# Mutating a minibinder against a Nakamurella acetyltransferase

The binder covers a surface where strands, loops and helices of the target meet, forming a largely nonpolar patch bordered by arginines. The target is a predicted GNAT-superfamily acetyltransferase from Nakamurella, possibly a single domain of it, and the binder is a helical protein of 79 residues.

Target sequence: MLWSTTQSHPDAARRTIRDPLRAALSPGCVTIPDMTGSKGEHVIEHLEAQRRFRLSVDGAEAAVLDYLERPGVRDVTHTYADPRFRGTGAASELVQRVFDDTRARGLKIVPSCPYIPVWVSRHPDEKDLIAR

Starting binder: SELDEAFEKFFYKYSDKIFYPKEYAKEKGVSPEELKLRDKLKNMFIDAYILYMEGPDEEEVERKFREVKKLFKEIFGED

Initially, F11 and F19 on the binder's first helix cover target C113, P114 and P117, while binder E8 hydrogen-bonds to target H78. On the second helix, F45, I46, Y49 and I50 gather around target V118, and M53 rests against target A81 and Y115.

None of these binders has been made or tested, and all structures and outcomes are computed. Each candidate is built from and compared with the best design so far, called the reference. Mutations always refer to the binder.

## 1. M53Q and K70A

The predicted interaction of the M53Q/K70A candidate loses strength against the reference. M53 had touched target A81 and Y115, whereas K70, on the third helix, had no lasting contact. The candidate cannot be placed reliably on the target, so its contacts are unknown.

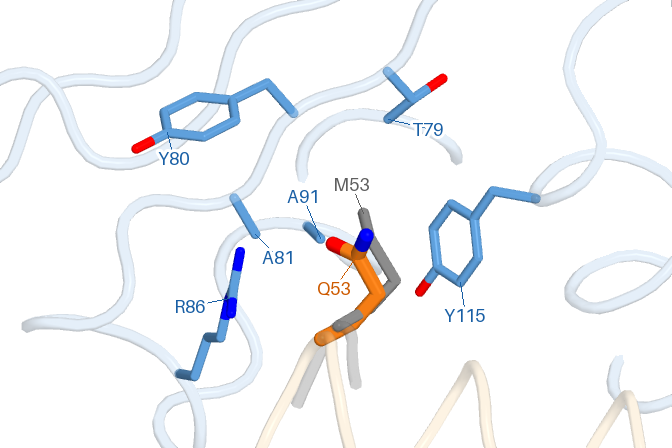
M53Q overlaid on the reference pose, with the old side chain gray, the new one orange, and target residues including A81 and Y115 blue. Throughout, dashed lines are the polar contacts of just the one model drawn; the text counts only contacts that most of the models share.

## 2. M53Q

The M53Q candidate should bind less tightly than the reference. Again no dependable pose emerges, and this time the glutamine alone is responsible. Its polar amide probably suits target A81 and Y115 less well than methionine's flexible, nonpolar chain.

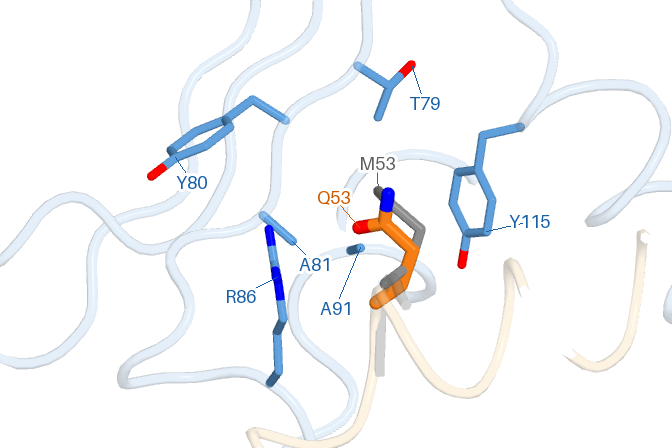
M53Q overlaid on the reference pose near target T79, A81 and Y115.

## 3. Y14K, L37K and F72Y

The predicted effect of Y14K, L37K and F72Y on binding is an improvement, and this candidate becomes the reference. None of these positions touches the target consistently, before or after. Elsewhere, binder D4 gains a salt bridge with target R86, and binder Y12 meets target H78 and hydrogen-bonds to the T79 backbone. The benefit appears indirect and cannot be assigned to one mutation.

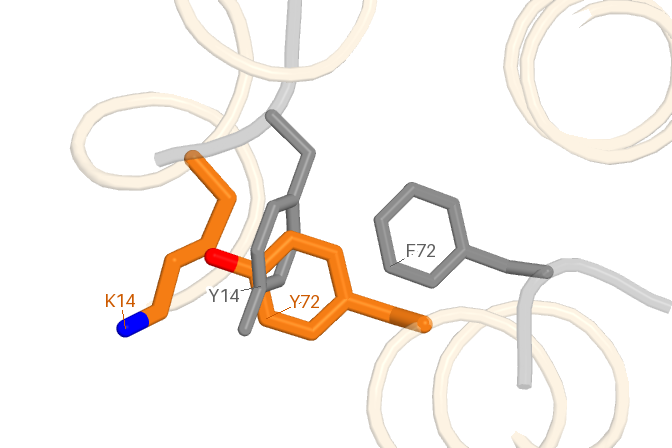
Y14K and F72Y, with no target residue near enough to show.

## 4. D4E, I46L and M53R

Against the target, D4E, I46L and M53R make for a much worse predicted binder. The original residues engage target R86, V118 and the A81/Y115 pair, respectively, but the candidate has no trustworthy pose. Putting a charge into methionine's nonpolar site is a plausible cause, though it is not isolated here.

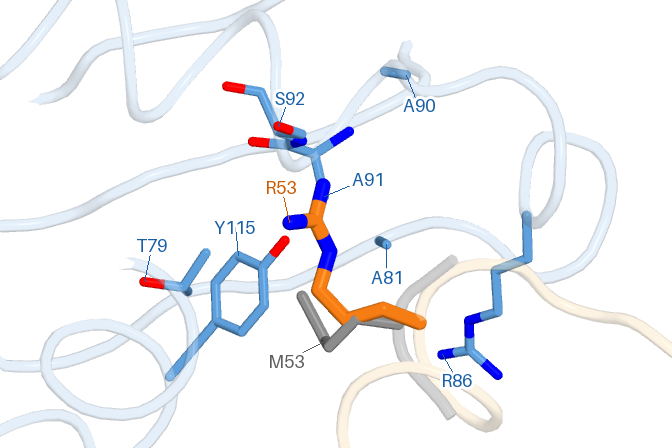
M53R superimposed on the reference pose beside target A81, R86 and Y115.

## 5. Y20I and I46V

Together, Y20I and I46V are a large loss for predicted binding. In the reference, loop residue Y20 lies against target R132 and I46 against target V118. Both replacements are smaller and may leave gaps, but the candidate's placement is too uncertain to tell.

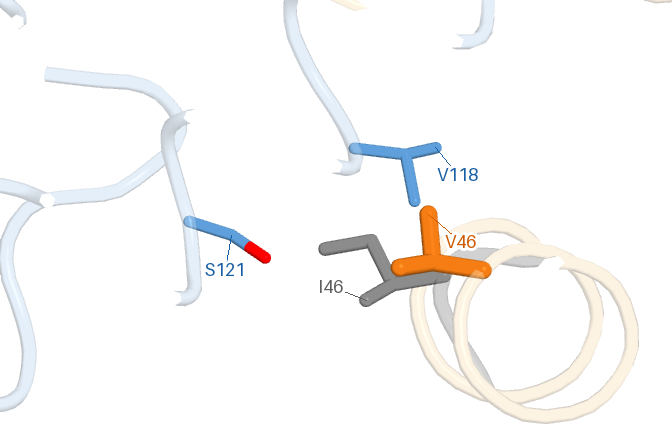
I46V overlaid on the reference pose near target V118 and S121.

## 6. S15A and G55S

The modelled interaction of the S15A/G55S candidate gains greatly in strength, and both mutations are kept. Position 15 contacts target P114 before and after. Loop position 55 still grazes target R86 but no longer G87. Binder E8 regains its hydrogen bond to target H78, while binder Y52 loses one to R86. Alanine favors helices and may suit the nonpolar proline ring better than serine, although either mutation could contribute.

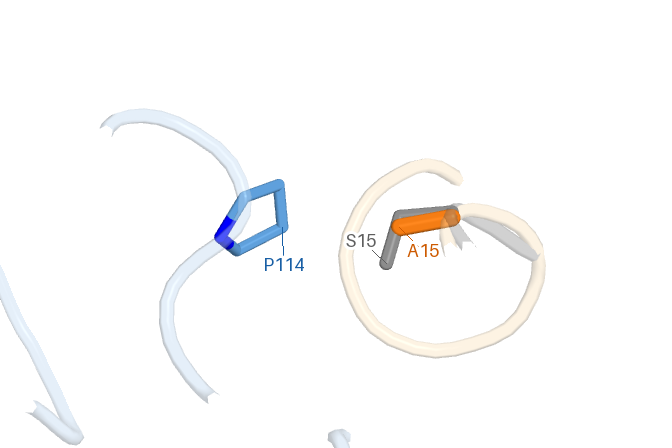
S15A beside target P114, with the previous binder overlaid on the new pose.

## 7. I18V

The I18V candidate should bind more tightly than the reference, and it takes over that role. Neither isoleucine nor the smaller valine makes persistent target contact from this first-helix position, so the contacts do not explain the gain.

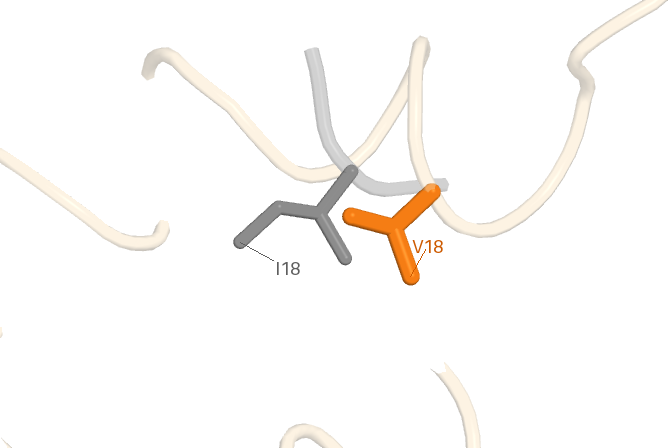
I18V, with no target residue close enough to draw.

## 8. D4T, S55Y and E59W

The computed effect of D4T, S55Y and E59W on binding is a large reduction. D4 had hydrogen-bonded to target H9 and paired with R86, while the uncharged T4 holds neither. Y55 only brushes R86, and position 59 stays out of contact. The binder shifts, losing its E8 and Y12 contacts with target H78 and its D47 salt bridge with target R122. Removing the charge at position 4 may be part of the cause.

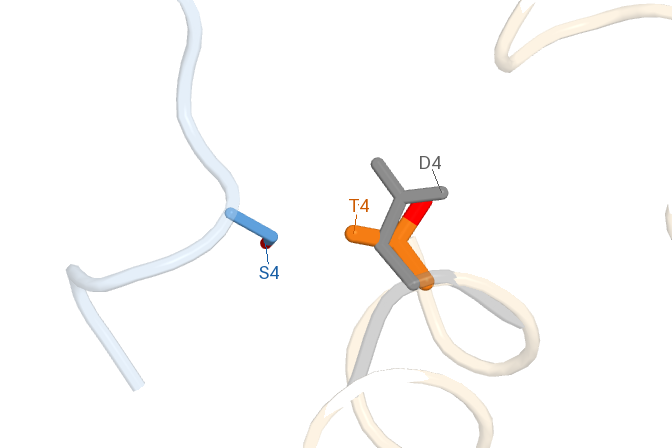
D4T near target S4, with the reference overlaid on the new pose.

## 9. D4E and M53Q

D4E and M53Q are expected to make for a worse binder. E4 keeps the salt bridge with target R86 and hydrogen-bonds to Y80 instead of H9. Q53 retains target Y115 but loses A81. Since M53Q is unfavorable alone, it is the likelier cause.

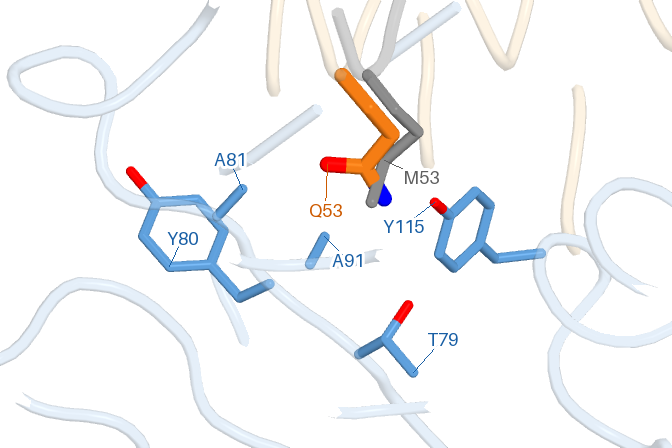
M53Q among target Y80, A81 and Y115.

## 10. M53I

M53I is a large loss for computed binding. Isoleucine still touches target A81 and Y115, but the binder shifts. Hydrophobicity alone seems insufficient: a side chain branched close to the backbone may not fit where slender methionine does.

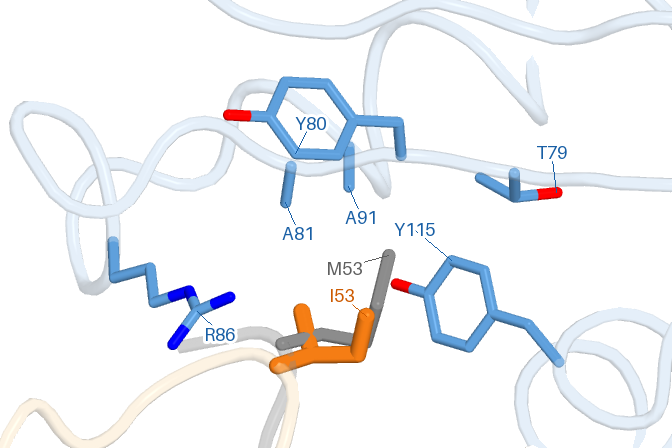
M53I beside target A81, A91 and Y115.

## 11. M53L, E54Y and E59Y

The predicted interaction of the M53L/E54Y/E59Y candidate is far weaker than that of the reference. The binder adopts a different pose, with L53 against target I130 and R132 instead of A81 and Y115. E54 had hydrogen-bonded to the target backbone at G87 and G89, whereas Y54 lies on P111. Position 59 remains uninvolved. Binder M53 and E54 may together help set the original orientation.

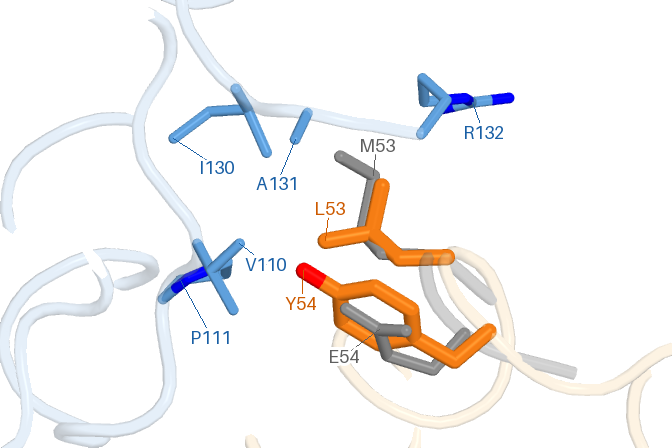
E54Y and M53L near target P111, I130 and R132, with the reference overlaid on the new pose.

## 12. L51A and M53Q

The L51A/M53Q candidate should bind much less tightly than the reference. Q53 again keeps target Y115 without A81, and the pose moves. Position 51 has no regular target contact in either form, so any added cost from alanine is presumably indirect.

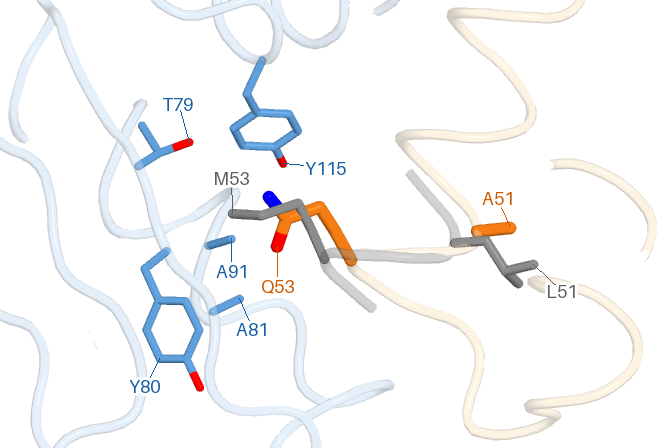
M53Q and L51A, shown with target A81 and Y115.

## 13. D4E and A25G

The modelled effect of D4E and A25G on binding is an improvement, and both are carried forward. E4 preserves the salt bridge with target R86 while giving up H9. Loop position 25 remains off the interface, and binder F45 loses contact with target P114. These contacts do not account for the gain, but they suggest that either acidic residue can serve at position 4.

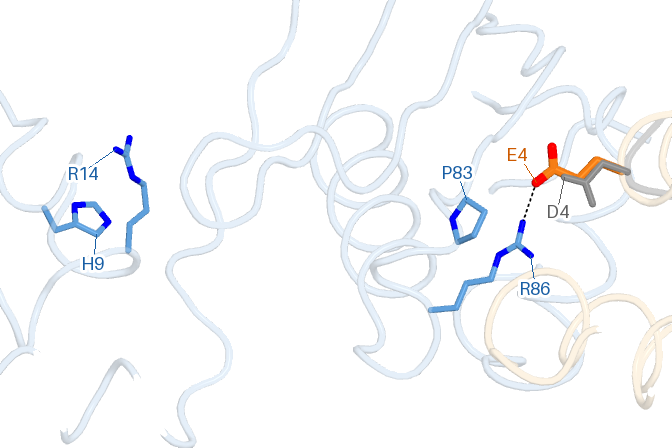
D4E with target H9, R14, P83 and R86.

## 14. E27K, I50E and M53Q

Against the target, E27K, I50E and M53Q make for a far worse predicted binder. E50 keeps isoleucine's contacts with target V118 and R122 and adds a salt bridge to R122. Q53 stays on target Y115 and trades A81 for a hydrogen bond to T79, while position 27 makes no lasting contact. The new polar bonds may not repay the cost of removing water from these side chains.

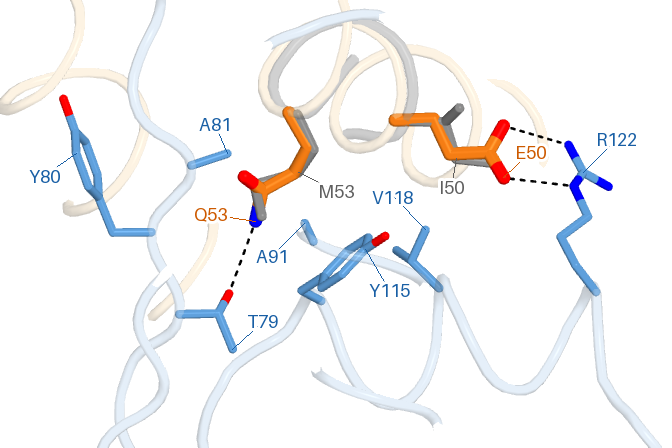
M53Q and I50E with target T79, Y115, V118 and R122.

## 15. Y12I, F19I and Y20Q

Y12I, F19I and Y20Q are a large loss for predicted binding. Position 12 keeps target P114 but loses H78 and C113. Position 19 keeps P117 but loses V118, and position 20 leaves R132 to skim P111. The binder shifts, breaking the links from its E4, E8 and D16 to target R86, H78 and R132, respectively. The broad aromatic rings probably help seat the first helix.

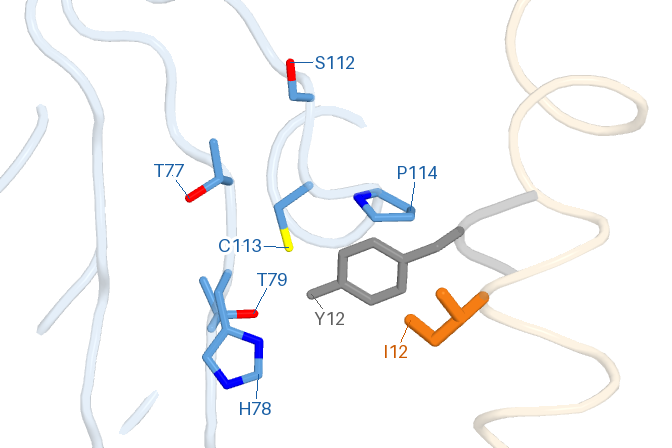
Y12I near target H78, C113 and P114.

## 16. E4V, E8T and Y52D

The computed interaction of the E4V/E8T/Y52D candidate weakens greatly against the reference. No reliable pose remains. Valine cannot reproduce E4's salt bridge with target R86, and threonine may be too short to reach target H78. Y52 had bonded to R86 through the backbone, so the role of its side chain is less clear.

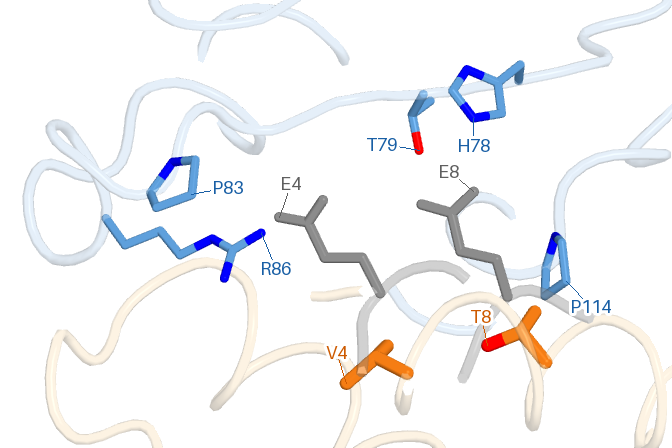
E8T and E4V overlaid on the reference pose near target H78 and R86.

## 17. V30A and M53Q

The V30A/M53Q candidate should bind far less tightly than the reference. Where methionine rests on target A81 and Y115, glutamine only grazes them and T79. Loop position 30 has no stable contact either way. Binder E8 and Y12 also lose target H78, and binder D16 loses R132, suggesting that the disturbance spreads across the interface.

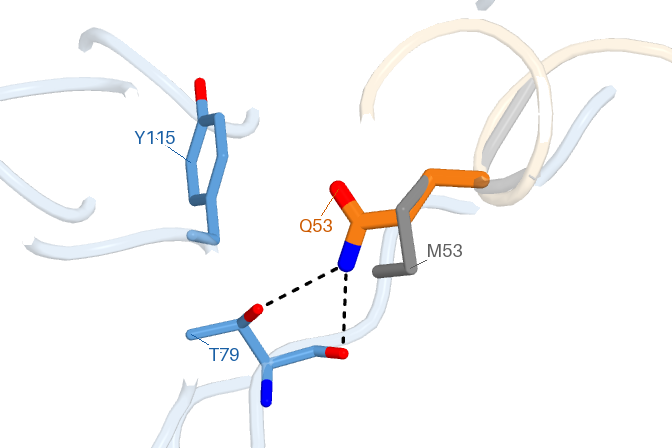
M53Q near target T79 and Y115, with the reference overlaid on the new pose.

## The final design and what the predictions favor

Candidate 13 is the best overall and is predicted to bind far better than the start. It carries D4E, Y14K, S15A, I18V, A25G, L37K, G55S and F72Y.

Final binder: SELEEAFEKFFYKKADKVFYPKEYGKEKGVSPEELKKRDKLKNMFIDAYILYMESPDEEEVERKFREVKKLYKEIFGED

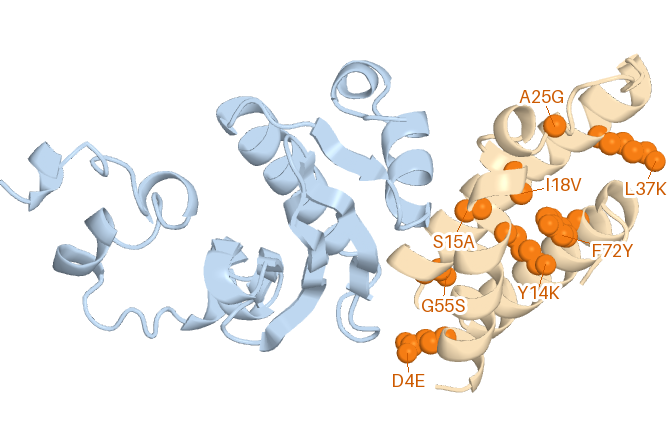
The final complex, with the target pale blue, the binder pale orange and side chains that differ from the start as orange spheres.

The predictions favor a nonpolar center. In the confidently modelled final interface, binder I46, Y49 and I50 surround target V118, and M53 lies on target A81 and Y115. The evidence is clearest for methionine at 53: glutamine and isoleucine each fare worse alone, as do combinations containing leucine or arginine. The favored design also keeps aromatic rings at binder positions 12, 19 and 20, and has a small alanine at 15 facing target P114.

Around that center, the predictions favor acidic side chains facing the target's arginines: binder E4 for R86, D16 and E23 for R132, and D47 for R122. Binder E8 hydrogen-bonds to target H78, while binder Y52 and E54 hold the target loop from R86 to G89 through bonds involving backbone atoms. These roles are inferred from contacts and combined mutations rather than isolated individually.

Positions outside the interface are worth exploring, since several predicted gains involve them. Within it, the predictions argue against replacing M53, stripping the aromatic rings or edge charges, and exchanging nonpolar packing for new polar bonds.